# Substitutions in a nanobody against UPF0102 protein GX138_04760

Target, UPF0102 protein GX138_04760 from a Bacillota bacterium: MKDRKSLGRYGENEAINYLENNDYIIRERNFLTPMGEIDIIAEKNNEIVFVEVKARSSFAYGEAYLSVGAKKKQKYRLMALFYIQNKFYQEPAYRFDIISILLDKRKERVVSLDHYKNAYV

Starting nanobody, numbered sequentially along the chain: QVQLVETGGGLVQAGGSLRLSCAASGSTSGINYMGWFRQAPGKEREFVATINLRRGRTYYADSVKGRFTISRDNGKNMVYLQMHSLKPEDTAIYYCAAFELSTSTGSVANEYWGQGTQVTVSS

This is the structural model for those sequences.
């Protein structure tokens, strides 16, 4: 049985590769805030993109995995504002994305990768 | 090491006010942010407010905006949470926290927590 932390780390690396191959600039990874950790902070087209990576090894999981409650949305907004207000004089354009990755149980192969833009609108 | 001690908790009726205080001691020169978090029985710890100690900029959870004010006294290494218009839903243990940021990334490098103070709001 694969360690869940190792699966998550592998998924984050694959998400980074995907983003770089799609012309995103990676600003930070595993950025810690008082409210929690932001997996990836990227930039494209003068927009700051906050990315949550969800890695899984099961084919049975459906789209319900992507729903987010109001408190979790607030948590991510606060984490993003923490980063923005420490790095920028004026608030930039920004958005929240999810990258969902299904991995082979042997954890060395991506079965699918889905990029959901503006996931917390 | 940084030690945080909260005071000012207690029992108050709905609509009332309380002021929480947090005293920081020890090696405090590296602390960039201080804040308040709370945890109600059976719930996850949640963010309430933080303040940037150098610039004074403040951040609030939506549930407390307009009712709570975080402030600081740099000369005394104190941070305060003034709470007004308290609701039964504000009942929780309130924790003071302090954060040191990495100079290279701005990410949290170290965090320190107080023991907490109980706030109980009766209807």
């Amino acid at each position: 049985m694969k360690d869940r932390k190792s699966l998550g780390r592998y998924g984050e690396n694959e998400a980074i590769n995907y983003l770089e191959n799609n012309d995103y600039i990676i600003r930070e990874r595993n950025f810690l805030t008082p409210m929690g950790e932001i997996d990836i902070i990227a930039e494209k087209n003068n927009e700051i993109v906050f990315v949550e990576v969800k890695a899984r090894s099961s084919f049975a999981y459906g789209e319900a995995y992507l729903s987010v409650g109001a408190k979790k949305k607030q948590k991510y907004r606060l984490m993003a504002l923490f980063y923005i207000q420490n790095k920028f004089y004026q608030e930039p354009a920004y958005r929240f994305d999810i990258i969902s990755i299904l991995l082979d149980k042997r954890k060395e192969r991506v079965v699918s990768l889905d990029h959901y833009k503006n996931a917390y609108v | 090491q940084v030690q945080l001690v909260e005071t000012g908790g207690g029992l108050v009726q709905a609509g009332g006010s309380l002021r929480l205080s947090c005293a920081a001691s020890g090696s405090t020169s590296g602390i960039n942010y201080m804040g308040w978090f709370r945890q109600a029985p059976g719930k996850e710890r949640e963010f309430v407010a933080t303040i940037n100690l150098r610039r004074g900029r403040t951040y609030y959870a939506d549930s407390v905006k307009g009712r709570f004010t975080i402030s600081r006294d740099n000369g005394k290494n104190m941070v305060y949470l003034q709470m007004h218009s308290l609701k039964p839903e504000d009942t929780a243990i309130y924790y003071c926290a302090a954060f040191e940021l990495s100079t290279s990334t701005g990410s949290v490098a170290n965090e320190y927590w107080g023991q907490g103070t109980q706030v109980t709001v009766s209807s």

All structures and effects on binding described here are computed by a model, and none is measured.

## F99L/S107M

The mutant F99L/S107M is predicted to bind far more weakly than its parent, the starting nanobody. Both positions lie in the binder's CDR3. In the parent, F99 rests against target P34, while S107 touches target F31 and hydrogen-bonds to the backbone of target L32. Leucine gives up the aromatic ring and methionine the hydroxyl. The model cannot place the mutant reliably, and either loss could be responsible.

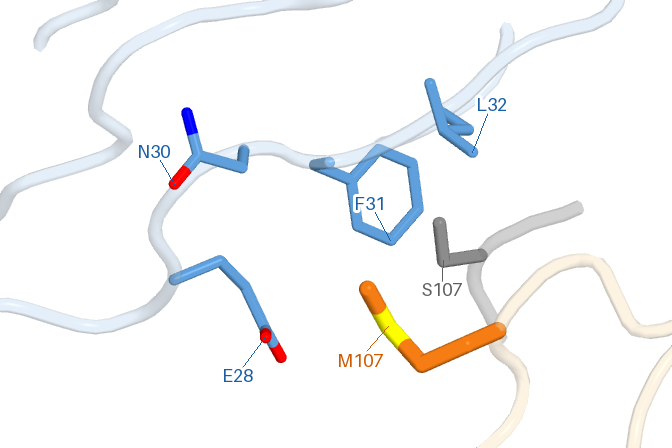
S107M placed on the parent's pose near target F31 and L32, with the old side chain gray, the new one orange and target residues blue. Each close-up shows one of several predicted models, with close polar atoms joined by dashes; the text goes by what most predictions agree on, which may be fewer bonds.

## Y33H

Predicted binding is sharply reduced by Y33H. The binder's Y33, in CDR1, meets a target helix, lying against F82 and hydrogen-bonding to N86. Histidine is also aromatic and can form hydrogen bonds, but it is shorter and more polar. No dependable complex emerges, perhaps because the smaller ring covers too little of F82 in this setting.

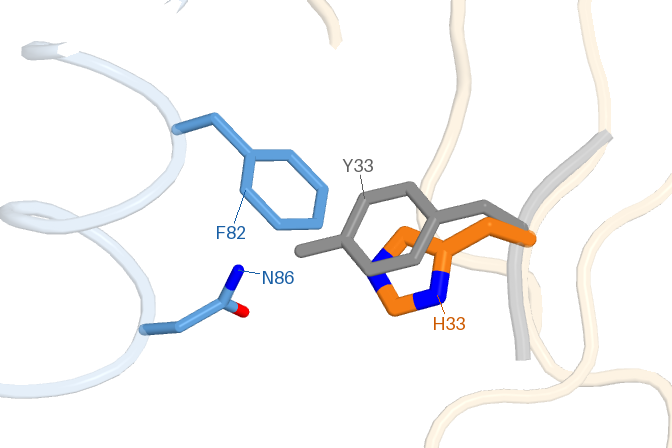
Y33H placed on the parent's pose beside target F82 and N86.

## Y33A

Y33A gives a much poorer predicted binder. Alanine offers neither a ring for target F82 nor a hydrogen-bonding group for target N86, and the binding mode becomes uncertain. Together with the histidine mutant, this suggests that the parent relies on the bulk of its tyrosine.

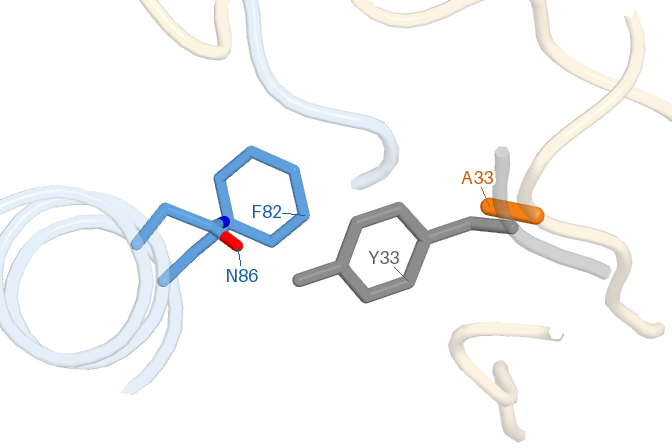
Y33A with target F82 and N86.

## L101I

With L101I, the nanobody is far less likely to bind, by the model. The parent's L101, in CDR3, also presses against target F82. Isoleucine is equally large and similarly hydrophobic, but branches closer to the backbone, which may spoil the fit or alter the loop. Without a trustworthy structure of the mutant, that remains an inference.

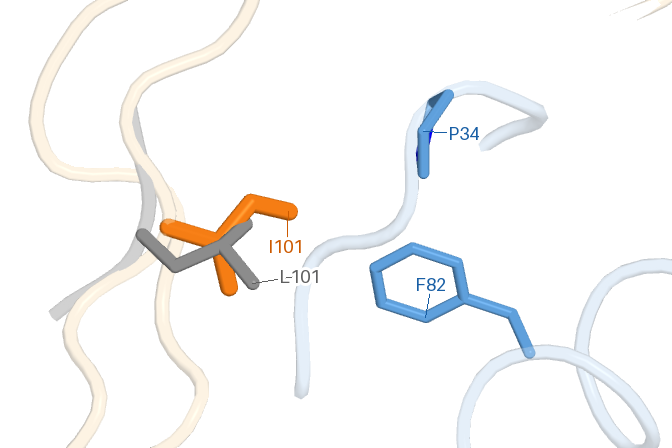
L101I placed on the parent's pose near target P34 and F82.

## F99N/S107F

F99N/S107F is expected to hurt binding badly. Asparagine puts a small polar amide where the binder's ring lay against target P34. Phenylalanine brings bulk to binder position 107 and removes the hydroxyl that can bond to the backbone of target L32. The model finds no convincing arrangement, and the two effects cannot be separated here.

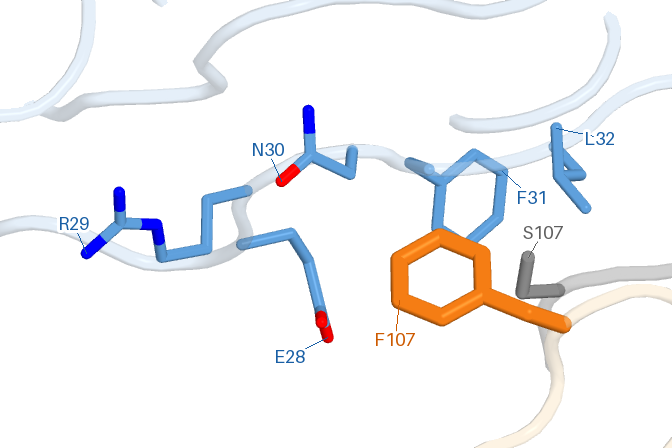
S107F placed on the parent's pose beside the target stretch from E28 to L32.

## T105S/V108I

Predicted binding is essentially unchanged by T105S/V108I. Binder S105 keeps the backbone hydrogen bond that T105 makes to target K87. Binder I108, like valine, pairs backbone to backbone with target L32 and lies against L32, T33 and P34. Binder T50 also gains contact with P34.

Main-chain hydrogen bonds can survive a change of side chain, which probably explains why this conservative pair is tolerated. It brings no clear gain, so the starting nanobody remains the parent.

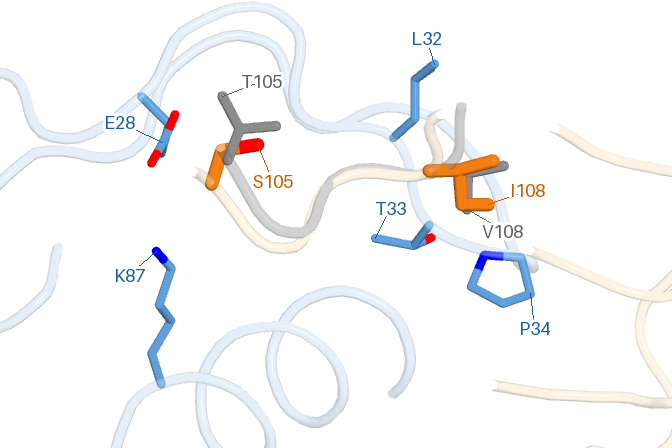
T105S and V108I with target E28, L32, T33, P34 and K87.

## Y33G/T105D

The model makes Y33G/T105D a far weaker binder than the parent. Glycine removes the binder side chain that meets target F82 and N86. Aspartate at binder position 105 could attract target K87, but might also be repelled by the nearby target E28. No reliable complex is available to show which, and the loss of tyrosine may be explanation enough.

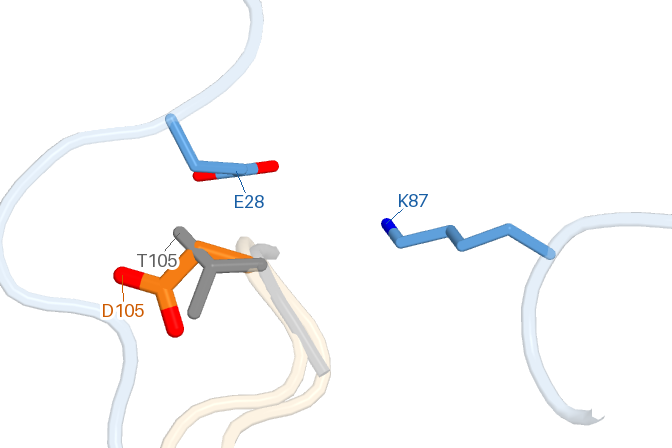
T105D placed on the parent's pose near target E28 and K87.

## Y33D/S107V

Y33D/S107V greatly reduces predicted binding. Aspartate sets a short, charged binder side chain beside the nonpolar ring of target F82, and valine has no hydroxyl to offer the backbone of target L32. Either could account for the model's failure to settle on a complex.

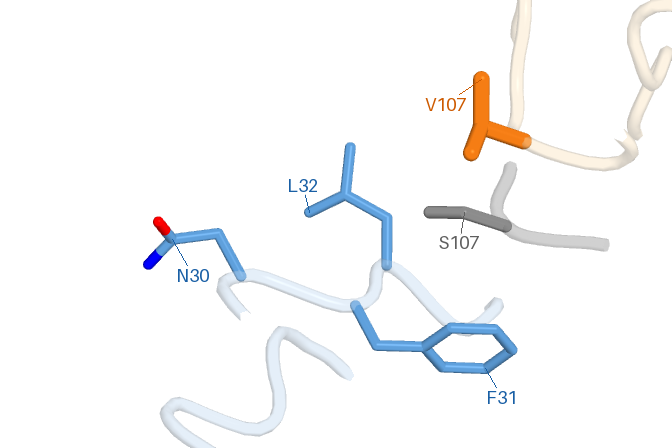
S107V placed on the parent's pose near target N30, F31 and L32.

## S107Y/V108W

The mutant S107Y/V108W is much less likely to bind, according to the model. These two binder positions run closely along the target strand containing F31, L32 and T33. Two large rings may crowd that strand and keep the backbones from pairing, although the mutant's placement is too uncertain to confirm it.

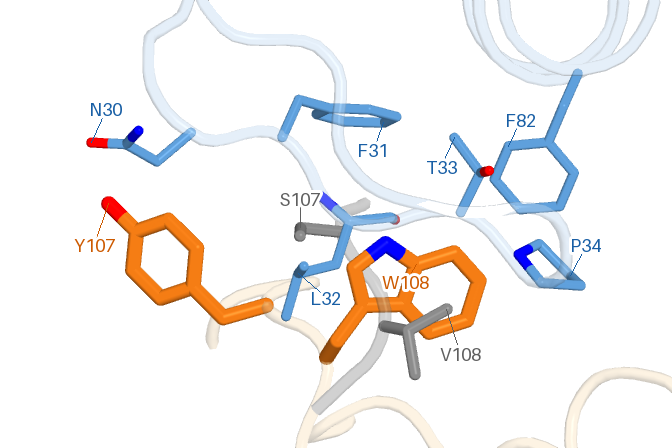
S107Y and V108W placed on the parent's pose near target F31, L32, T33, P34 and F82.

## Y33A/T105D

Y33A/T105D is a far poorer predicted binder, with no well-defined complex. Y33A alone, which strips the binder's ring away from target F82 and N86, already has this effect. We learn only that an aspartate near target K87 does not rescue it.

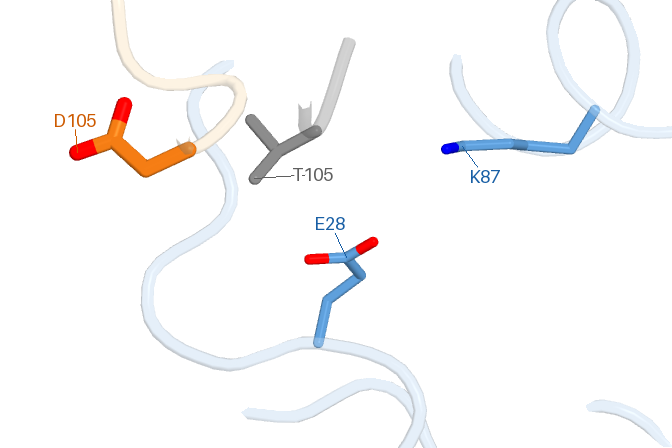
T105D placed on the parent's pose with target E28 and K87.

## Y33I/S107Y

Predicted binding falls steeply with Y33I/S107Y. Isoleucine keeps binder position 33 hydrophobic but cannot hydrogen-bond to target N86. Tyrosine keeps a hydroxyl at binder position 107, but probably holds it too far out to reach the backbone of target L32 as serine does. The model yields no credible structure of the complex, and neither substitution can be singled out.

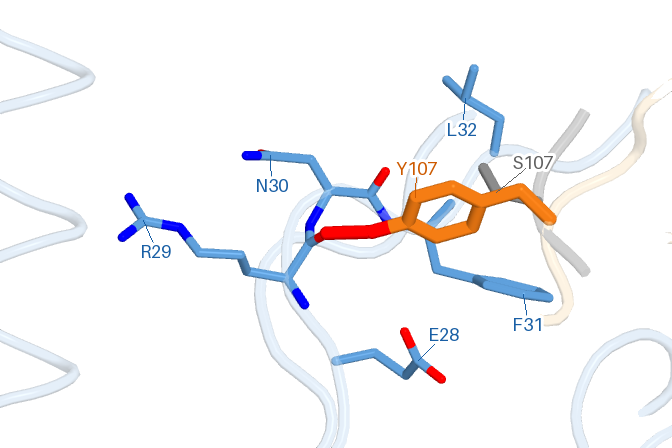
S107Y beside the target stretch from E28 to L32.

## Y33H/T50L

Y33H/T50L is predicted to bind more tightly than the parent. Binder H33 keeps contact with target F82, though the hydrogen bond to N86 is lost. In CDR2, the binder's T50 only grazes target P34, whereas L50 reaches both P34 and F82. Binder Y59 also gains contact with F82, and binder R57 gains a hydrogen bond to the backbone of target Q85.

Since Y33H alone is strongly unfavorable in the model, T50L makes the difference when histidine is present. Leucine plausibly fills a hydrophobic gap between the target's loop and helix, making up for the smaller ring. T50L is not tested alone, so we cannot say whether histidine adds anything. This mutant becomes the parent.

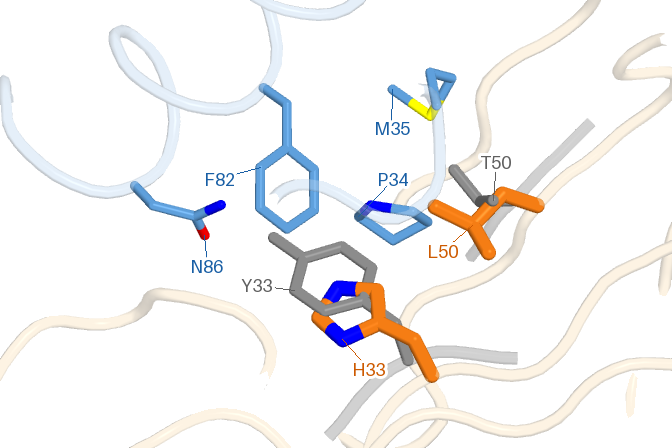
Y33H and T50L with target P34, M35, F82 and N86.

## S107A

S107A is predicted to bind more weakly than the new parent. Binder A107 still touches target F31, but the hydrogen bond to the backbone of L32 disappears. Elsewhere, target Q85 loses its contact with the side chain of binder R57 and its hydrogen bond with binder Y59. Alanine is essentially serine without the hydroxyl, so the result suggests that this group helps position the binder, and that small size alone is not enough.

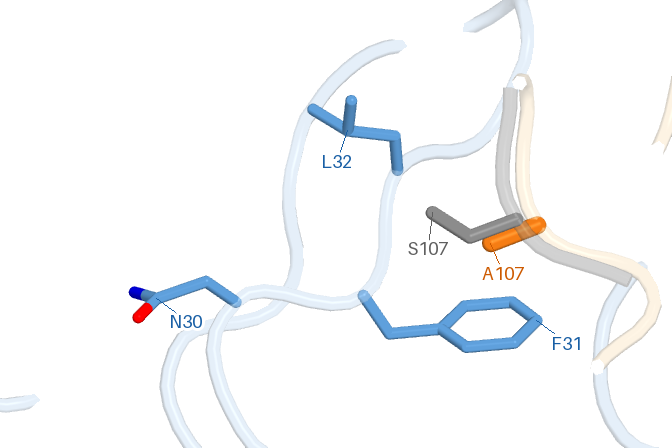
S107A near target N30, F31 and L32.

## R57T

Predicted binding is improved by R57T. The binder's R57, in CDR2, lies against target Q85 and hydrogen-bonds to its backbone. Threonine keeps the contact and loses the bond, while binder D62, in the framework, gains a backbone hydrogen bond to target Q74. A shorter, uncharged side chain may let the binder settle better along the helix, but the local contacts do not explain the gain. R57T joins Y33H/T50L in the parent.

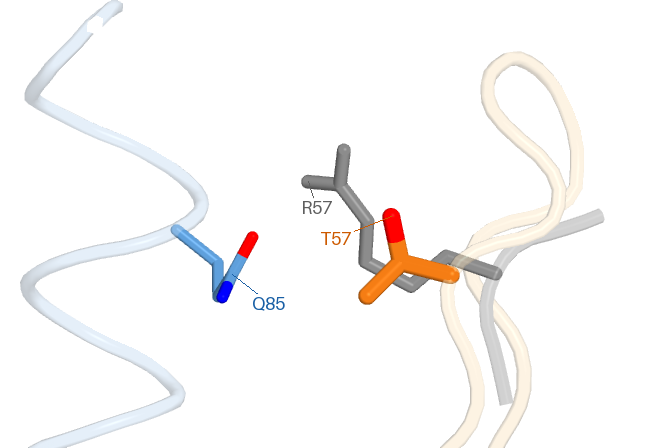
R57T beside target Q85.

## G106V/V108P

G106V/V108P is expected to hurt binding severely. The binder's G106 lies just within reach of target F31, F82 and K87, and valine there adds bulk and restricts the loop. Proline at binder position 108 lacks an amide hydrogen and constrains the main chain, so it may disrupt the pairing with target L32. Both explanations are tentative, since the model cannot dock the mutant with any certainty.

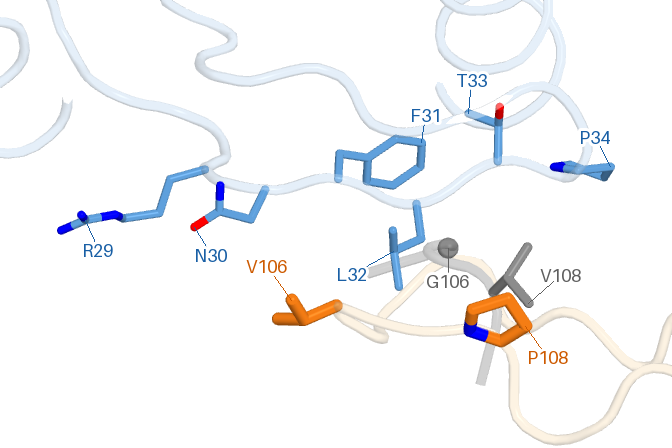
G106V and V108P along the target stretch from R29 to P34.

## G106Y/S107D

By the model, G106Y/S107D is far less likely to bind than the parent. Tyrosine replaces the binder's smallest residue with one of the largest. Aspartate, in its usual charged form, cannot donate a hydrogen bond to the backbone of target L32 as serine can. No clear binding mode remains, and the contribution of each substitution is unknown.

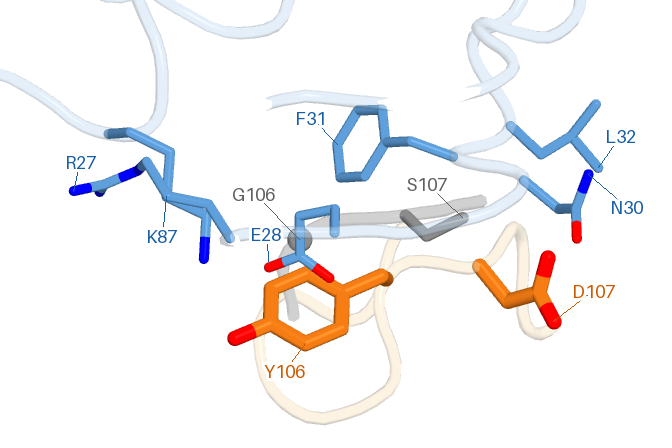
G106Y and S107D placed on the parent's pose near target E28, F31, L32 and K87.

## S107F

On its own, S107F makes a much poorer predicted binder. A binder ring beside target F31 might seem a good match, yet the model no longer arrives at a reliable complex. The effect is larger than with alanine, suggesting that crowding against the target strand adds to the loss of the hydrogen bond to L32.

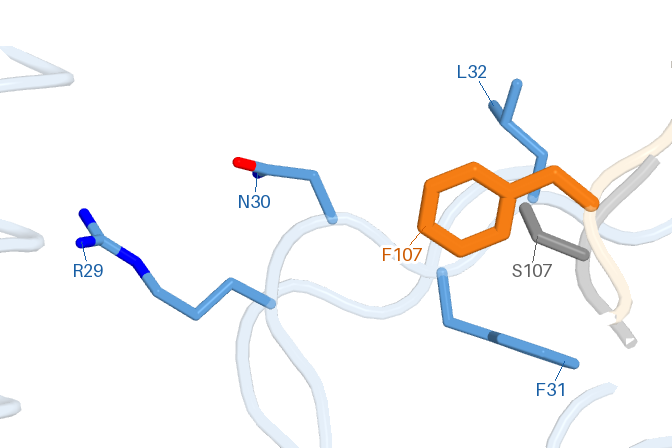
S107F near target R29, N30, F31 and L32.

## R55T/Y59I

R55T/Y59I gives a better predicted binder. Both positions are in the binder's CDR2. R55 hydrogen-bonds to the backbone of target Q85, whereas T55 makes no consistent contact. I59 meets the same target residues as tyrosine: L81, F82 and Q85. Three binder residues gain interactions: H33 hydrogen-bonds to target N86, T58 makes a backbone hydrogen bond to target Q85, and T105 touches target E28.

The compact isoleucine may let the binder sit closer to this largely hydrophobic part of the helix, but neither substitution is tested alone. Both are carried forward.

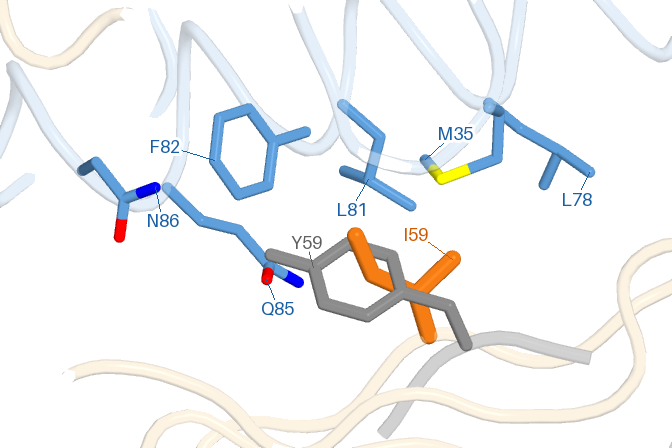
Y59I with target M35, L78, L81, F82, Q85 and N86.

## The resulting design

The best design carries Y33H/T50L/R55T/R57T/Y59I. It is predicted to bind far more tightly than the starting nanobody, and its interface is modelled with confidence.

Final nanobody: QVQLVETGGGLVQAGGSLRLSCAASGSTSGINHMGWFRQAPGKEREFVALINLRTGTTIYADSVKGRFTISRDNGKNMVYLQMHSLKPEDTAIYYCAAFELSTSTGSVANEYWGQGTQVTVSS

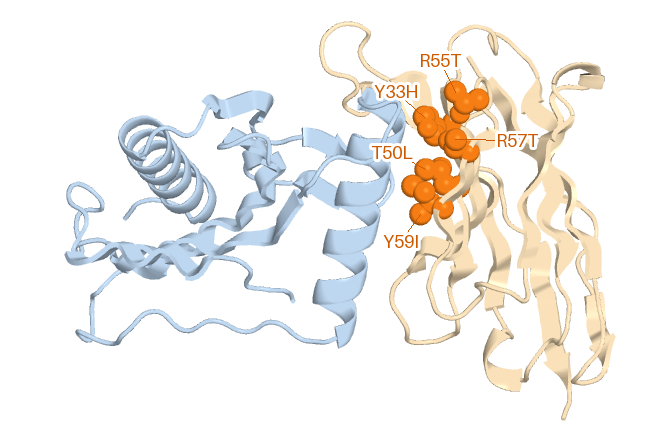
The whole final complex, with the target pale blue, the binder pale orange and side chains that differ from the start as orange spheres.

## What this target wants from a binder

The predictions favor hydrophobic cover over target P34 and F82. Binder L50 spans the two, with F37 and F99 against P34 and with H33, I59 and L101 against F82. Shape appears to matter, since even isoleucine is a poor substitute at binder position 101. Position 33 does well with tyrosine, or with histidine when L50 is present.

Along the target strand, the predictions favor keeping CDR3 compact: serine at 107 to hydrogen-bond to L32, and valine or isoleucine at 108 for backbone pairing and nonpolar contact. Threonine or serine serves at 105. Glycine at 106 and phenylalanine at 99 are prudent to keep, although they are only changed in double mutants.

Along the target helix, the best design has threonines in place of binder arginines 55 and 57. Binder H33 and N52 hydrogen-bond to target N86, and T58 to Q85. From the framework, binder F47 covers target M35 and L78, and D62 forms a salt bridge with target R77; these contacts are modelled but not tested by substitution.

The predictions argue against shrinking binder position 33 without added hydrophobic support, removing the hydroxyl at 107, or putting bulky rings or proline in the stretch from 106 to 108.